Redesigning a minibinder for a phage tail assembly protein

The target is a phage tail assembly protein from Alcaligenes.

Target sequence: MKDETIQKQTPVTTQPGQVELDTPIKRGADVITHVQLRKPKSGELRGLNLANLANLDVSSLIKLIPRISQPALVEQEVANLDPADLTALGVEVATFLAPKKLQQDFQ

Starting binder: SEEELEELAEEQFEIMLEYFKEQGMSERKLRRFESIKKRIKRYRERGEISSKTFIQLVFQLIRIFAIIWKRENQ

The two are predicted to dock like this:
């Protein structure tokens, strides 16, 4: 059968910036299992050291992630994340802040 | 070369993974860190991070292993 109209069937779990939490965040009856990060705007980096973010600095991540997460997390929730989940989120942040490679024009 | 340094970082990650497995770190935690490293590798292969960033992230991941192991042994 033809599926031309379903060309957008990409795996959601591999979406850039998305992290499935190993230890979900509980908000009363609600449970957050996935966090989507977006690329920060320059103003959202105010007061943060880019080198620290690139090195997965916990204090910097606790301040940045609330500004760019969906659902929007608060600092206490980020600070209480399982360390492996915080690390996974930090990798996404570092990837968003990394410059594109200048020498990689030809594949 | 950069490729040799990337391979060295990955070898160090695998060595630490085996070490923490032998020290009793939970299988769930080991698989989580392996999954994170595989995601870093995928970003590197797609050209979304530089060799330097890849090496840096892999060594940061190794460092976090050590922190978690220390906490589990206290």
């Amino acid at each position: 059968m033809k599926d031309e109209t379903i060309q957008k069937q990409t795996p959601v779990t591999t979406q850039p910036g998305q992290v499935e939490l190993d230890t979900p965040i509980k908000r009363g009856a609600d449970v957050i299992t996935h966090v989507q990060l977006r690329k920060p705007k320059s103003g959202e980096l105010r007061g943060l050291n880019l080198a620290n973010l690139a090195n997965l600095d916990v204090s910097s991540l606790i301040k940045l992630i609330p500004r760019i997460s969906q659902p929007a997390l608060v600092e206490q929730e980020v600070a209480n994340l399982d360390p492996a989940d915080l690390t996974a989120l930090g990798v996404e942040v570092a990837t968003f802040l990394a410059p594109k490679k200048l020498q990689q024009d030809f594949q | 070369s950069e490729e040799e340094l990337e391979e060295l970082a990955e070898e160090q990650f695998e060595i630490m993974l085996e070490y923490f497995k032998e020290q009793g770190m939970s299988e769930r935690k080991l698989r989580r860190f392996e999954s994170i490293k595989k995601r870093i590798k995928r970003y590197r292969e797609r050209g979304e991070i530089s060799s330097k960033t890849f090496i840096q992230l892999v060594f940061q991941l190794i460092r976090i292993f050590a922190i978690i192991w220390k906490r589990e042994n206290q």

Nothing here is measured: all structures and effects on binding are computed predictions.

Q: The binder's Arg32 forms a salt bridge with target Asp85, hydrogen-bonds to the Glu20 backbone and touches Ala84, while its loop residue Ile49 rests on target Thr95. What do p.Arg32Lys and p.Ile49Leu do together?

A: Predicted affinity is essentially unchanged, so the starting design remains the running best. Lys32 keeps the arginine's contacts and also touches target Asp22, and Leu49 still meets Thr95. Elsewhere, binder Gln56 loses its hydrogen bond to target Asn55. Preserving the positive charge and the hydrophobic side chain probably explains the tolerance.

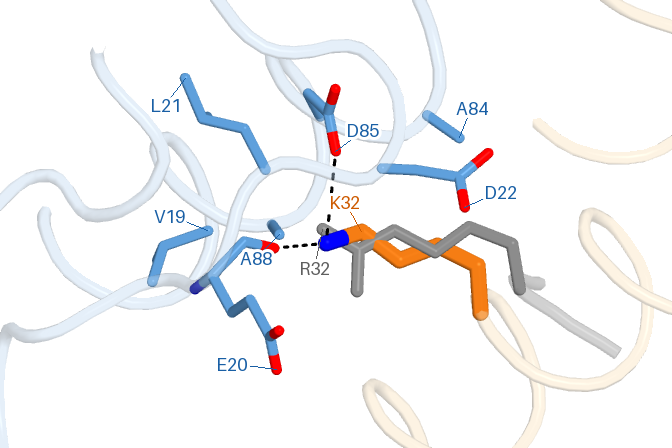
The p.Arg32Lys site, with the old side chain in gray, the new one in orange and target residues, including Glu20, Asp22 and Asp85, in blue. In every panel, a dashed line is a polar contact in that particular model; some don't hold up in repeat predictions, and the text doesn't count them.

Q: Arg39, in the binder's second helix, pairs with target Glu92 and hydrogen-bonds to the backbone of Gln15 and Gln18. Leu57, in its third helix, touches target Ala94. What happens when p.Arg39Lys and p.Leu57Ile accompany p.Ile49Leu?

A: This variant is expected to be a weaker binder. It has no reliable modelled placement, so its contacts are unknown. Lysine may be unable to reproduce arginine's branched hydrogen bonding, though the other replacements could contribute.

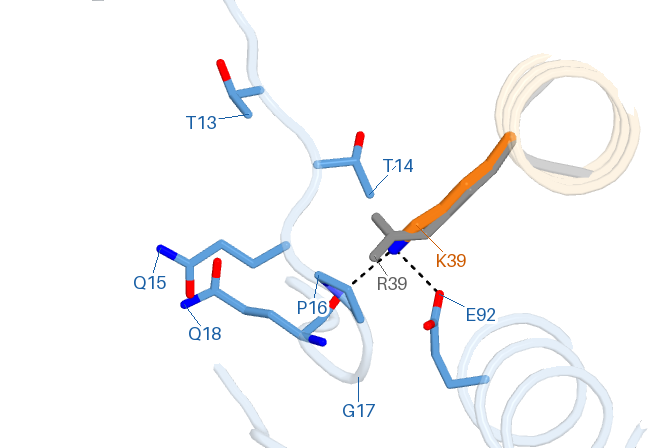
The p.Arg39Lys site with target Gln15, Gln18 and Glu92.

Q: Ile36, in the binder's second helix, lies against target Thr87 and Ala88. How does p.Ile36Trp fare?

A: Predicted affinity decreases sharply, and no dependable bound structure emerges. The large indole ring probably needs more room than this spot against the target helix offers.

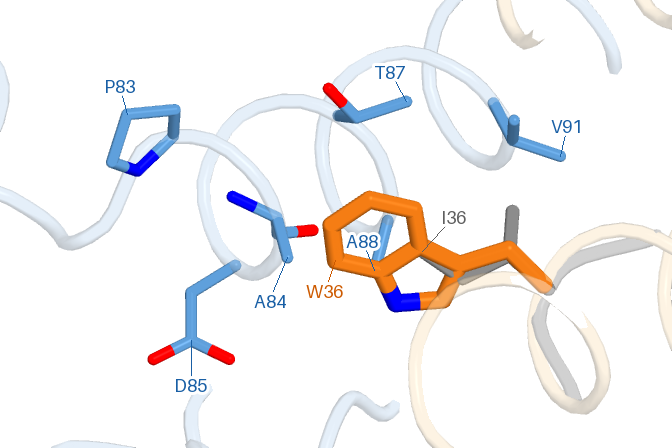
The p.Ile36Trp variant laid onto the earlier design's pose, with target Thr87, Ala88 and Val91.

Q: What about p.Ile36Arg, at the same position facing target Thr87 and Ala88?

A: A much weaker binder is expected, again with an uncertain placement. Arginine would bring a long, charged side chain into a largely nonpolar contact. Together with the tryptophan result, this suggests a preference for something compact and hydrophobic.

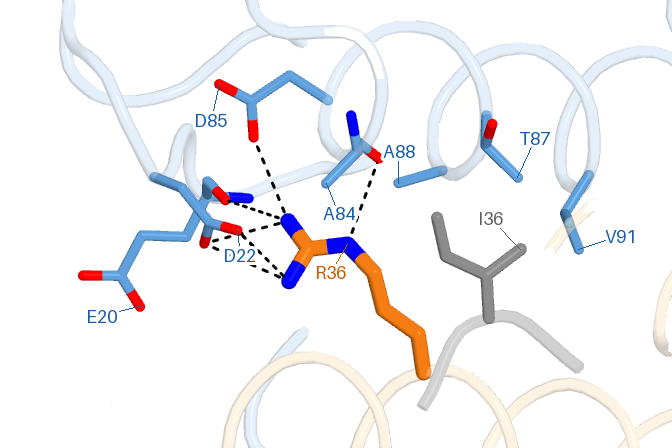
The p.Ile36Arg site with target Asp85, Thr87 and Ala88.

Q: Binder Ile40, in the second helix, touches target Val91, while Leu57 and Ile68 in the third meet target Ala94 and Pro83. What follows from p.Ile40Lys, p.Leu57Phe and p.Ile68Leu?

A: Predicted affinity decreases greatly, and the complex cannot be modelled with confidence. Burying lysine's charge against valine is a plausible cause, but the altered shapes at 57 and 68 may also matter.

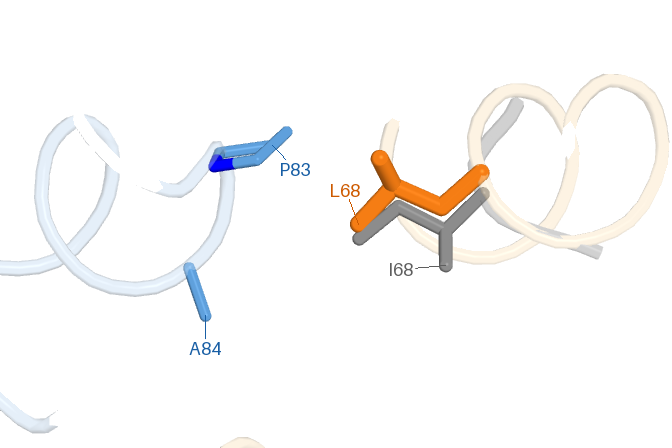
The p.Ile68Leu site, with the variant laid onto the earlier design's pose beside target Pro83 and Ala84.

Q: In the binder's third helix, Gln56 hydrogen-bonds to target Asn55, and Ile64 sits against target Leu56 and Thr87. What if p.Gln56Leu and p.Ile64Gln are combined with p.Arg39His, opposite target Glu92?

A: The result is expected to be a weaker binder, and its contacts remain unresolved. Histidine is shorter than arginine and mostly neutral, leucine's side chain cannot hydrogen-bond, and glutamine makes a hydrophobic contact polar. Any of these could be responsible.

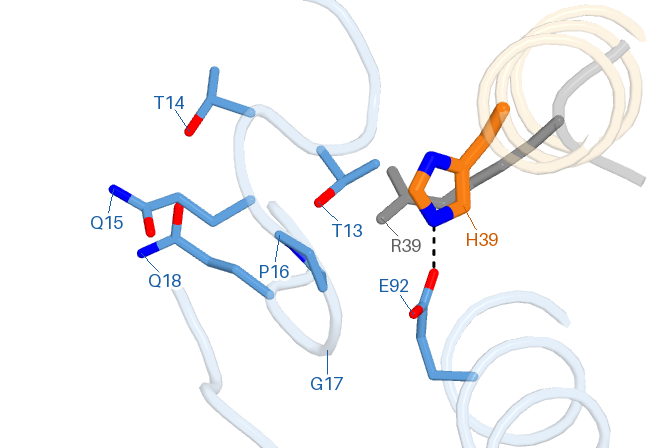
The p.Arg39His site with target Gln15, Gln18 and Glu92.

Q: Binder Arg32 pairs with target Asp85, whereas Ser50, in the binder's loop, has no consistent partner. What is the effect of p.Arg32Glu with p.Ser50Ala?

A: Predicted affinity decreases steeply, leaving no trustworthy structure to inspect. Repulsion is the likely explanation, since glutamate would face the target's acidic Glu20, Asp22 and Asp85, although this variant does not separate the replacements.

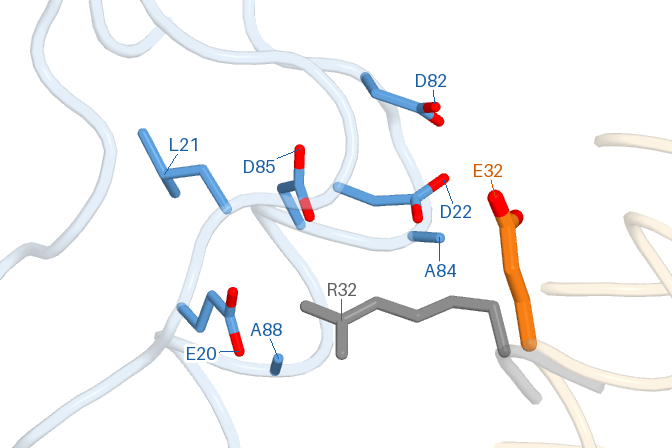
The p.Arg32Glu site with target Glu20, Asp22 and Asp85.

Q: Tyr43, in the binder's second helix, hydrogen-bonds to target Glu92 and leans on Thr95. Binder Gly47 in the loop grazes target Lys101, and Gln60 in the third helix touches target Asn55. How do p.Tyr43Thr, p.Gly47Asp and p.Gln60Thr perform?

A: They are expected to give a far weaker binder, whose position on the target is unclear. The shorter threonines may fall short of their partners, and replacing glycine may strain the loop.

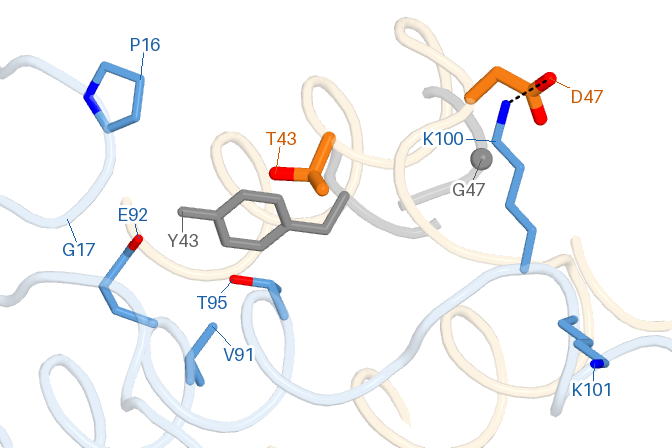
The p.Tyr43Thr and p.Gly47Asp sites with target Glu92, Thr95 and Lys101.

Q: Binder Tyr43 contacts target Glu92 and Thr95. What does p.Tyr43Phe do alone?

A: Predicted affinity decreases by a wide margin, and no convincing complex is found. Phenylalanine differs only in lacking the hydroxyl, which suggests that the hydrogen bond to Glu92 is important and that ring packing alone is insufficient.

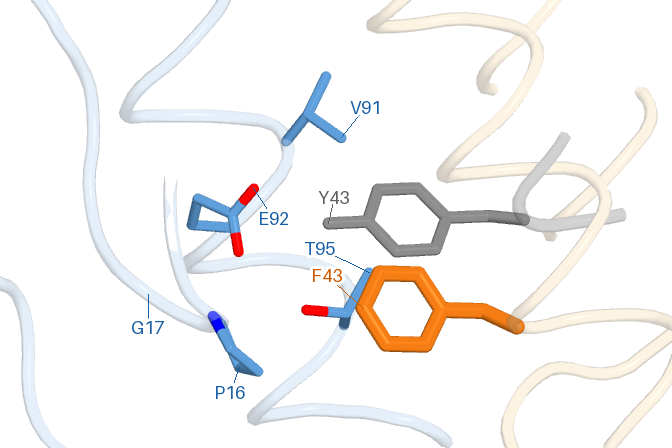
The p.Tyr43Phe site with target Val91, Glu92 and Thr95.

Q: Binder Gln56 hydrogen-bonds to target Asn55. What comes of p.Gln56His?

A: This variant is expected to be a much stronger binder, and it replaces the starting design as the running best. His56 keeps the bond to Asn55 and adds one to the backbone of target Ala54. The rigid ring may hold its nitrogens in a more useful position than the flexible glutamine holds its amide.

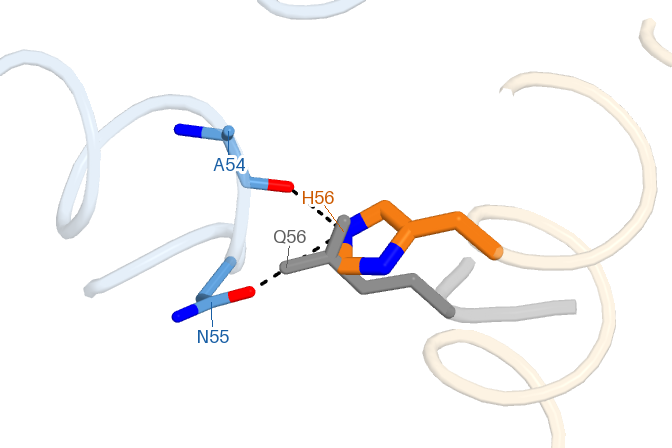
The p.Gln56His site with target Ala54 and Asn55.

Q: Ser35, in the binder's second helix, makes no lasting target contact, and Thr53, in its third, touches target Ala98. What happens with p.Ser35Lys and p.Thr53Phe?

A: Predicted affinity increases, and both replacements are carried forward. Lys35 forms a salt bridge with target Glu20, while Phe53 spreads across target Ala54, Ala94, Ala98, Gln103 and Phe106. Small alanines plausibly leave a shallow nonpolar surface for the ring to cover. Either replacement, or both, could supply the gain.

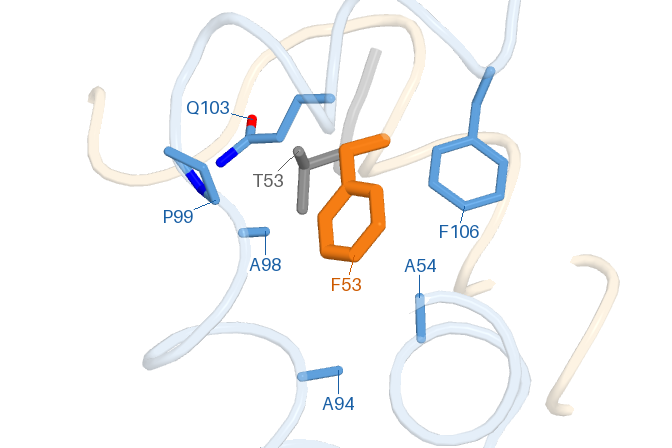
The p.Thr53Phe site with target Ala54, Ala94, Ala98 and Phe106.

Q: In the running best, binder Arg32 pairs with target Asp22 and Asp82, hydrogen-bonds to Thr23 and touches Ala84. In the binder's third helix, Lys52 hydrogen-bonds to target Gln107, and Ile67 has no regular partner. What do p.Arg32Lys, p.Lys52Ala and p.Ile67Leu do?

A: Predicted affinity stays about level, and the running best stands. Lys32 pairs with target Asp22 and Asp85 and bonds to the Glu20 backbone, while neither Ala52 nor Leu67 holds a target contact. The Gln107 bond may matter little, or its loss may be offset.

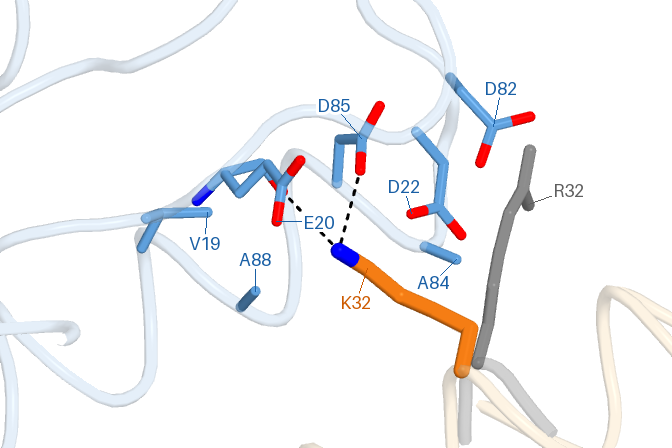
The p.Arg32Lys site with target Asp22, Asp82 and Asp85.

Q: Binder Ser50 now hydrogen-bonds to target Gln103 through both backbone and side chain. How does p.Ser50Ala fare alone?

A: There is no appreciable change in predicted affinity, so serine stays. Ala50 lets go of Gln103, and the salt bridge to target Asp22 passes from binder Arg32 to Arg28. The loop's hydrogen bonds may be worth little because water can readily replace them.

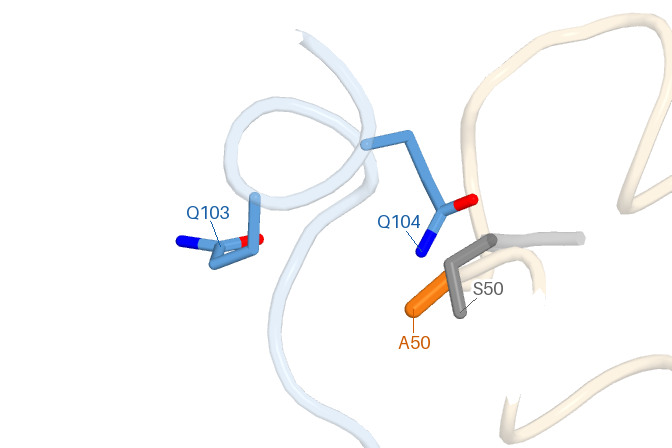
The p.Ser50Ala site with target Gln103 and Gln104.

Q: Binder Arg32 pairs with target Asp22 and Asp82, Glu48 in the binder's loop brushes target Gln103, and binder Ile68 rests on target Pro83. What results from p.Arg32Tyr, p.Glu48Gln and p.Ile68Val?

A: A weaker binder is expected, and the variant is set aside. Tyr32 touches target Asp22 and Ala84 and hydrogen-bonds to Asp85, Gln48 has no stable contact, and Val68 scarcely reaches Pro83. Lost charge at 32 and thinner packing at 68 may outweigh a new salt bridge between binder Lys29 and target Asp82.

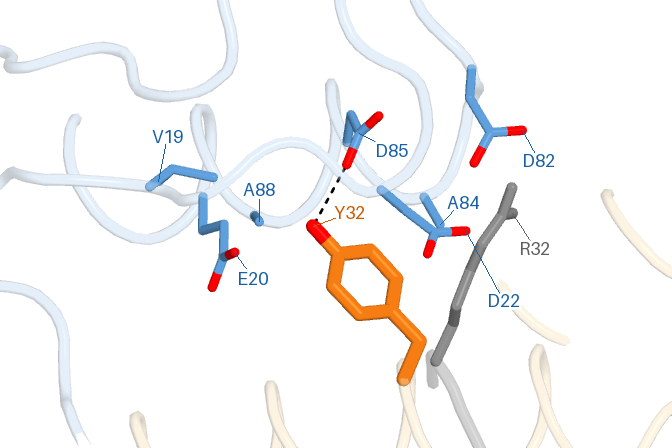
The p.Arg32Tyr site with target Asp22, Ala84 and Asp85.

Q: Binder Gln60 lies against target Asn55. What if p.Gln60Lys joins p.Arg32Lys, at the target's acidic patch, and p.Ile67Leu, which replaces a residue with no regular contact?

A: Predicted affinity increases, and all three enter the running best. Lys60 hydrogen-bonds to the backbone of target Asn55, as binder Arg63 gives up that role, and touches target Leu56. Lys32 again pairs with target Asp22 and Asp85, and Leu67 remains unengaged. The earlier neutral variant sharing Lys32 and Leu67 hints that Lys60's longer reach helps, but it also changed position 52, so the credit is uncertain.

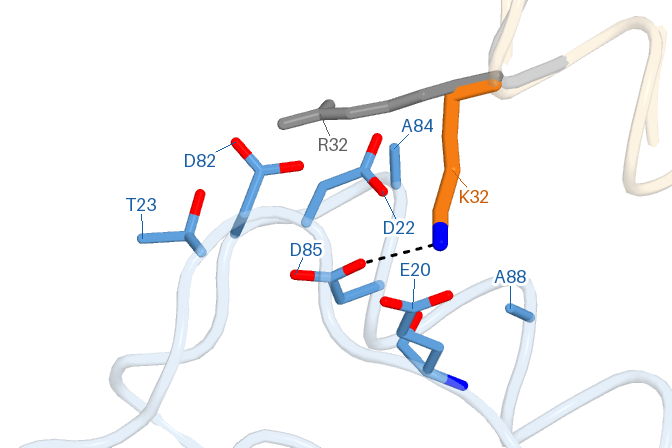
The p.Arg32Lys site with target Glu20, Asp22, Thr23 and Asp85.

Q: Lys29, in the binder's second helix, now forms a salt bridge with target Asp82. What does p.Lys29Tyr do?

A: The variant is expected to be a stronger binder and becomes the running best. Tyr29 hydrogen-bonds to Asp82 and lies against both it and target Ala84. Binder Arg28 takes up a salt bridge to Asp82, while binder Phe33 and Ile36 gain contacts with target Thr87 and Val91, respectively. The ring seems to add packing while a neighbor maintains the charge pairing.

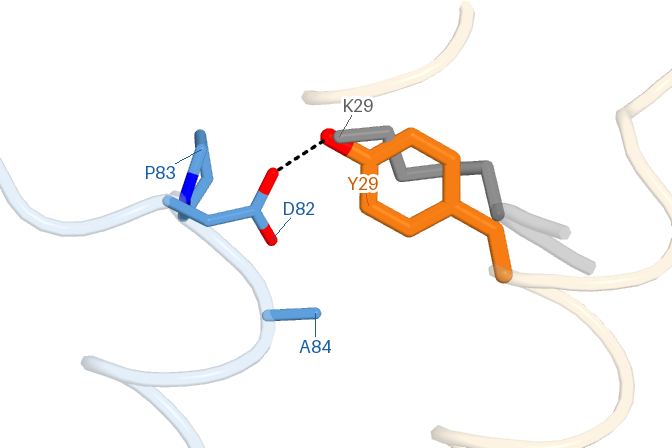
The p.Lys29Tyr site with target Asp82, Pro83 and Ala84.

The overall best design is expected to be a far stronger binder than the start, and its interface is modelled with confidence. It carries p.Lys29Tyr, p.Arg32Lys, p.Ser35Lys, p.Thr53Phe, p.Gln56His, p.Gln60Lys and p.Ile67Leu.

Final binder: SEEELEELAEEQFEIMLEYFKEQGMSERYLRKFEKIKKRIKRYRERGEISSKFFIHLVFKLIRIFALIWKRENQ

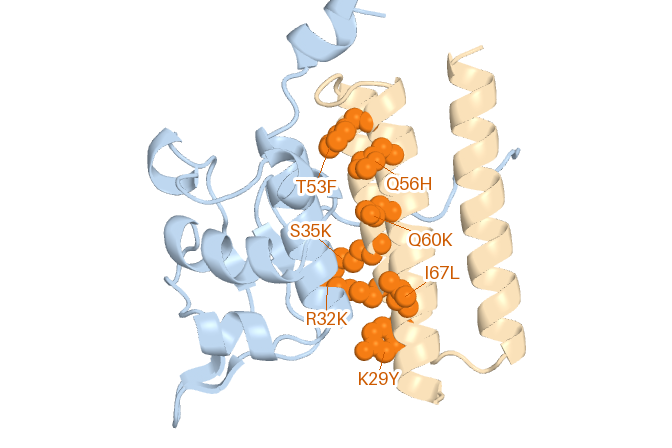
The whole final complex, with the target in pale blue, the binder in pale orange and side chains that differ from the start as orange spheres.

The predictions favor a binder whose second helix offers positive charge to the target's acidic residues: Arg28 to Asp22 and Asp82, lysine or arginine at 32 to the patch around Asp22 and Asp85, Lys35 to Glu20, and Arg39 to Glu92 and the nearby backbone. They also favor tyrosines at 29 and 43, which combine packing with hydrogen bonds to target Asp82 and Glu92.

Nonpolar contact comes from binder Phe33, Ile36, Ile40, Ile64 and Ile68, along the target helix from Pro83 to Val91, with Phe53 covering the alanines beyond. Near target Ala54 and Asn55, the predictions favor histidine at binder position 56 and, less certainly, lysine at 60.

They argue most directly against a bulky or charged residue at binder position 36 and against removing the Tyr43 hydroxyl. Evidence from combined replacements also cautions against losing the positive charge at 32, replacing Arg39, or putting polar side chains at 40 and 64.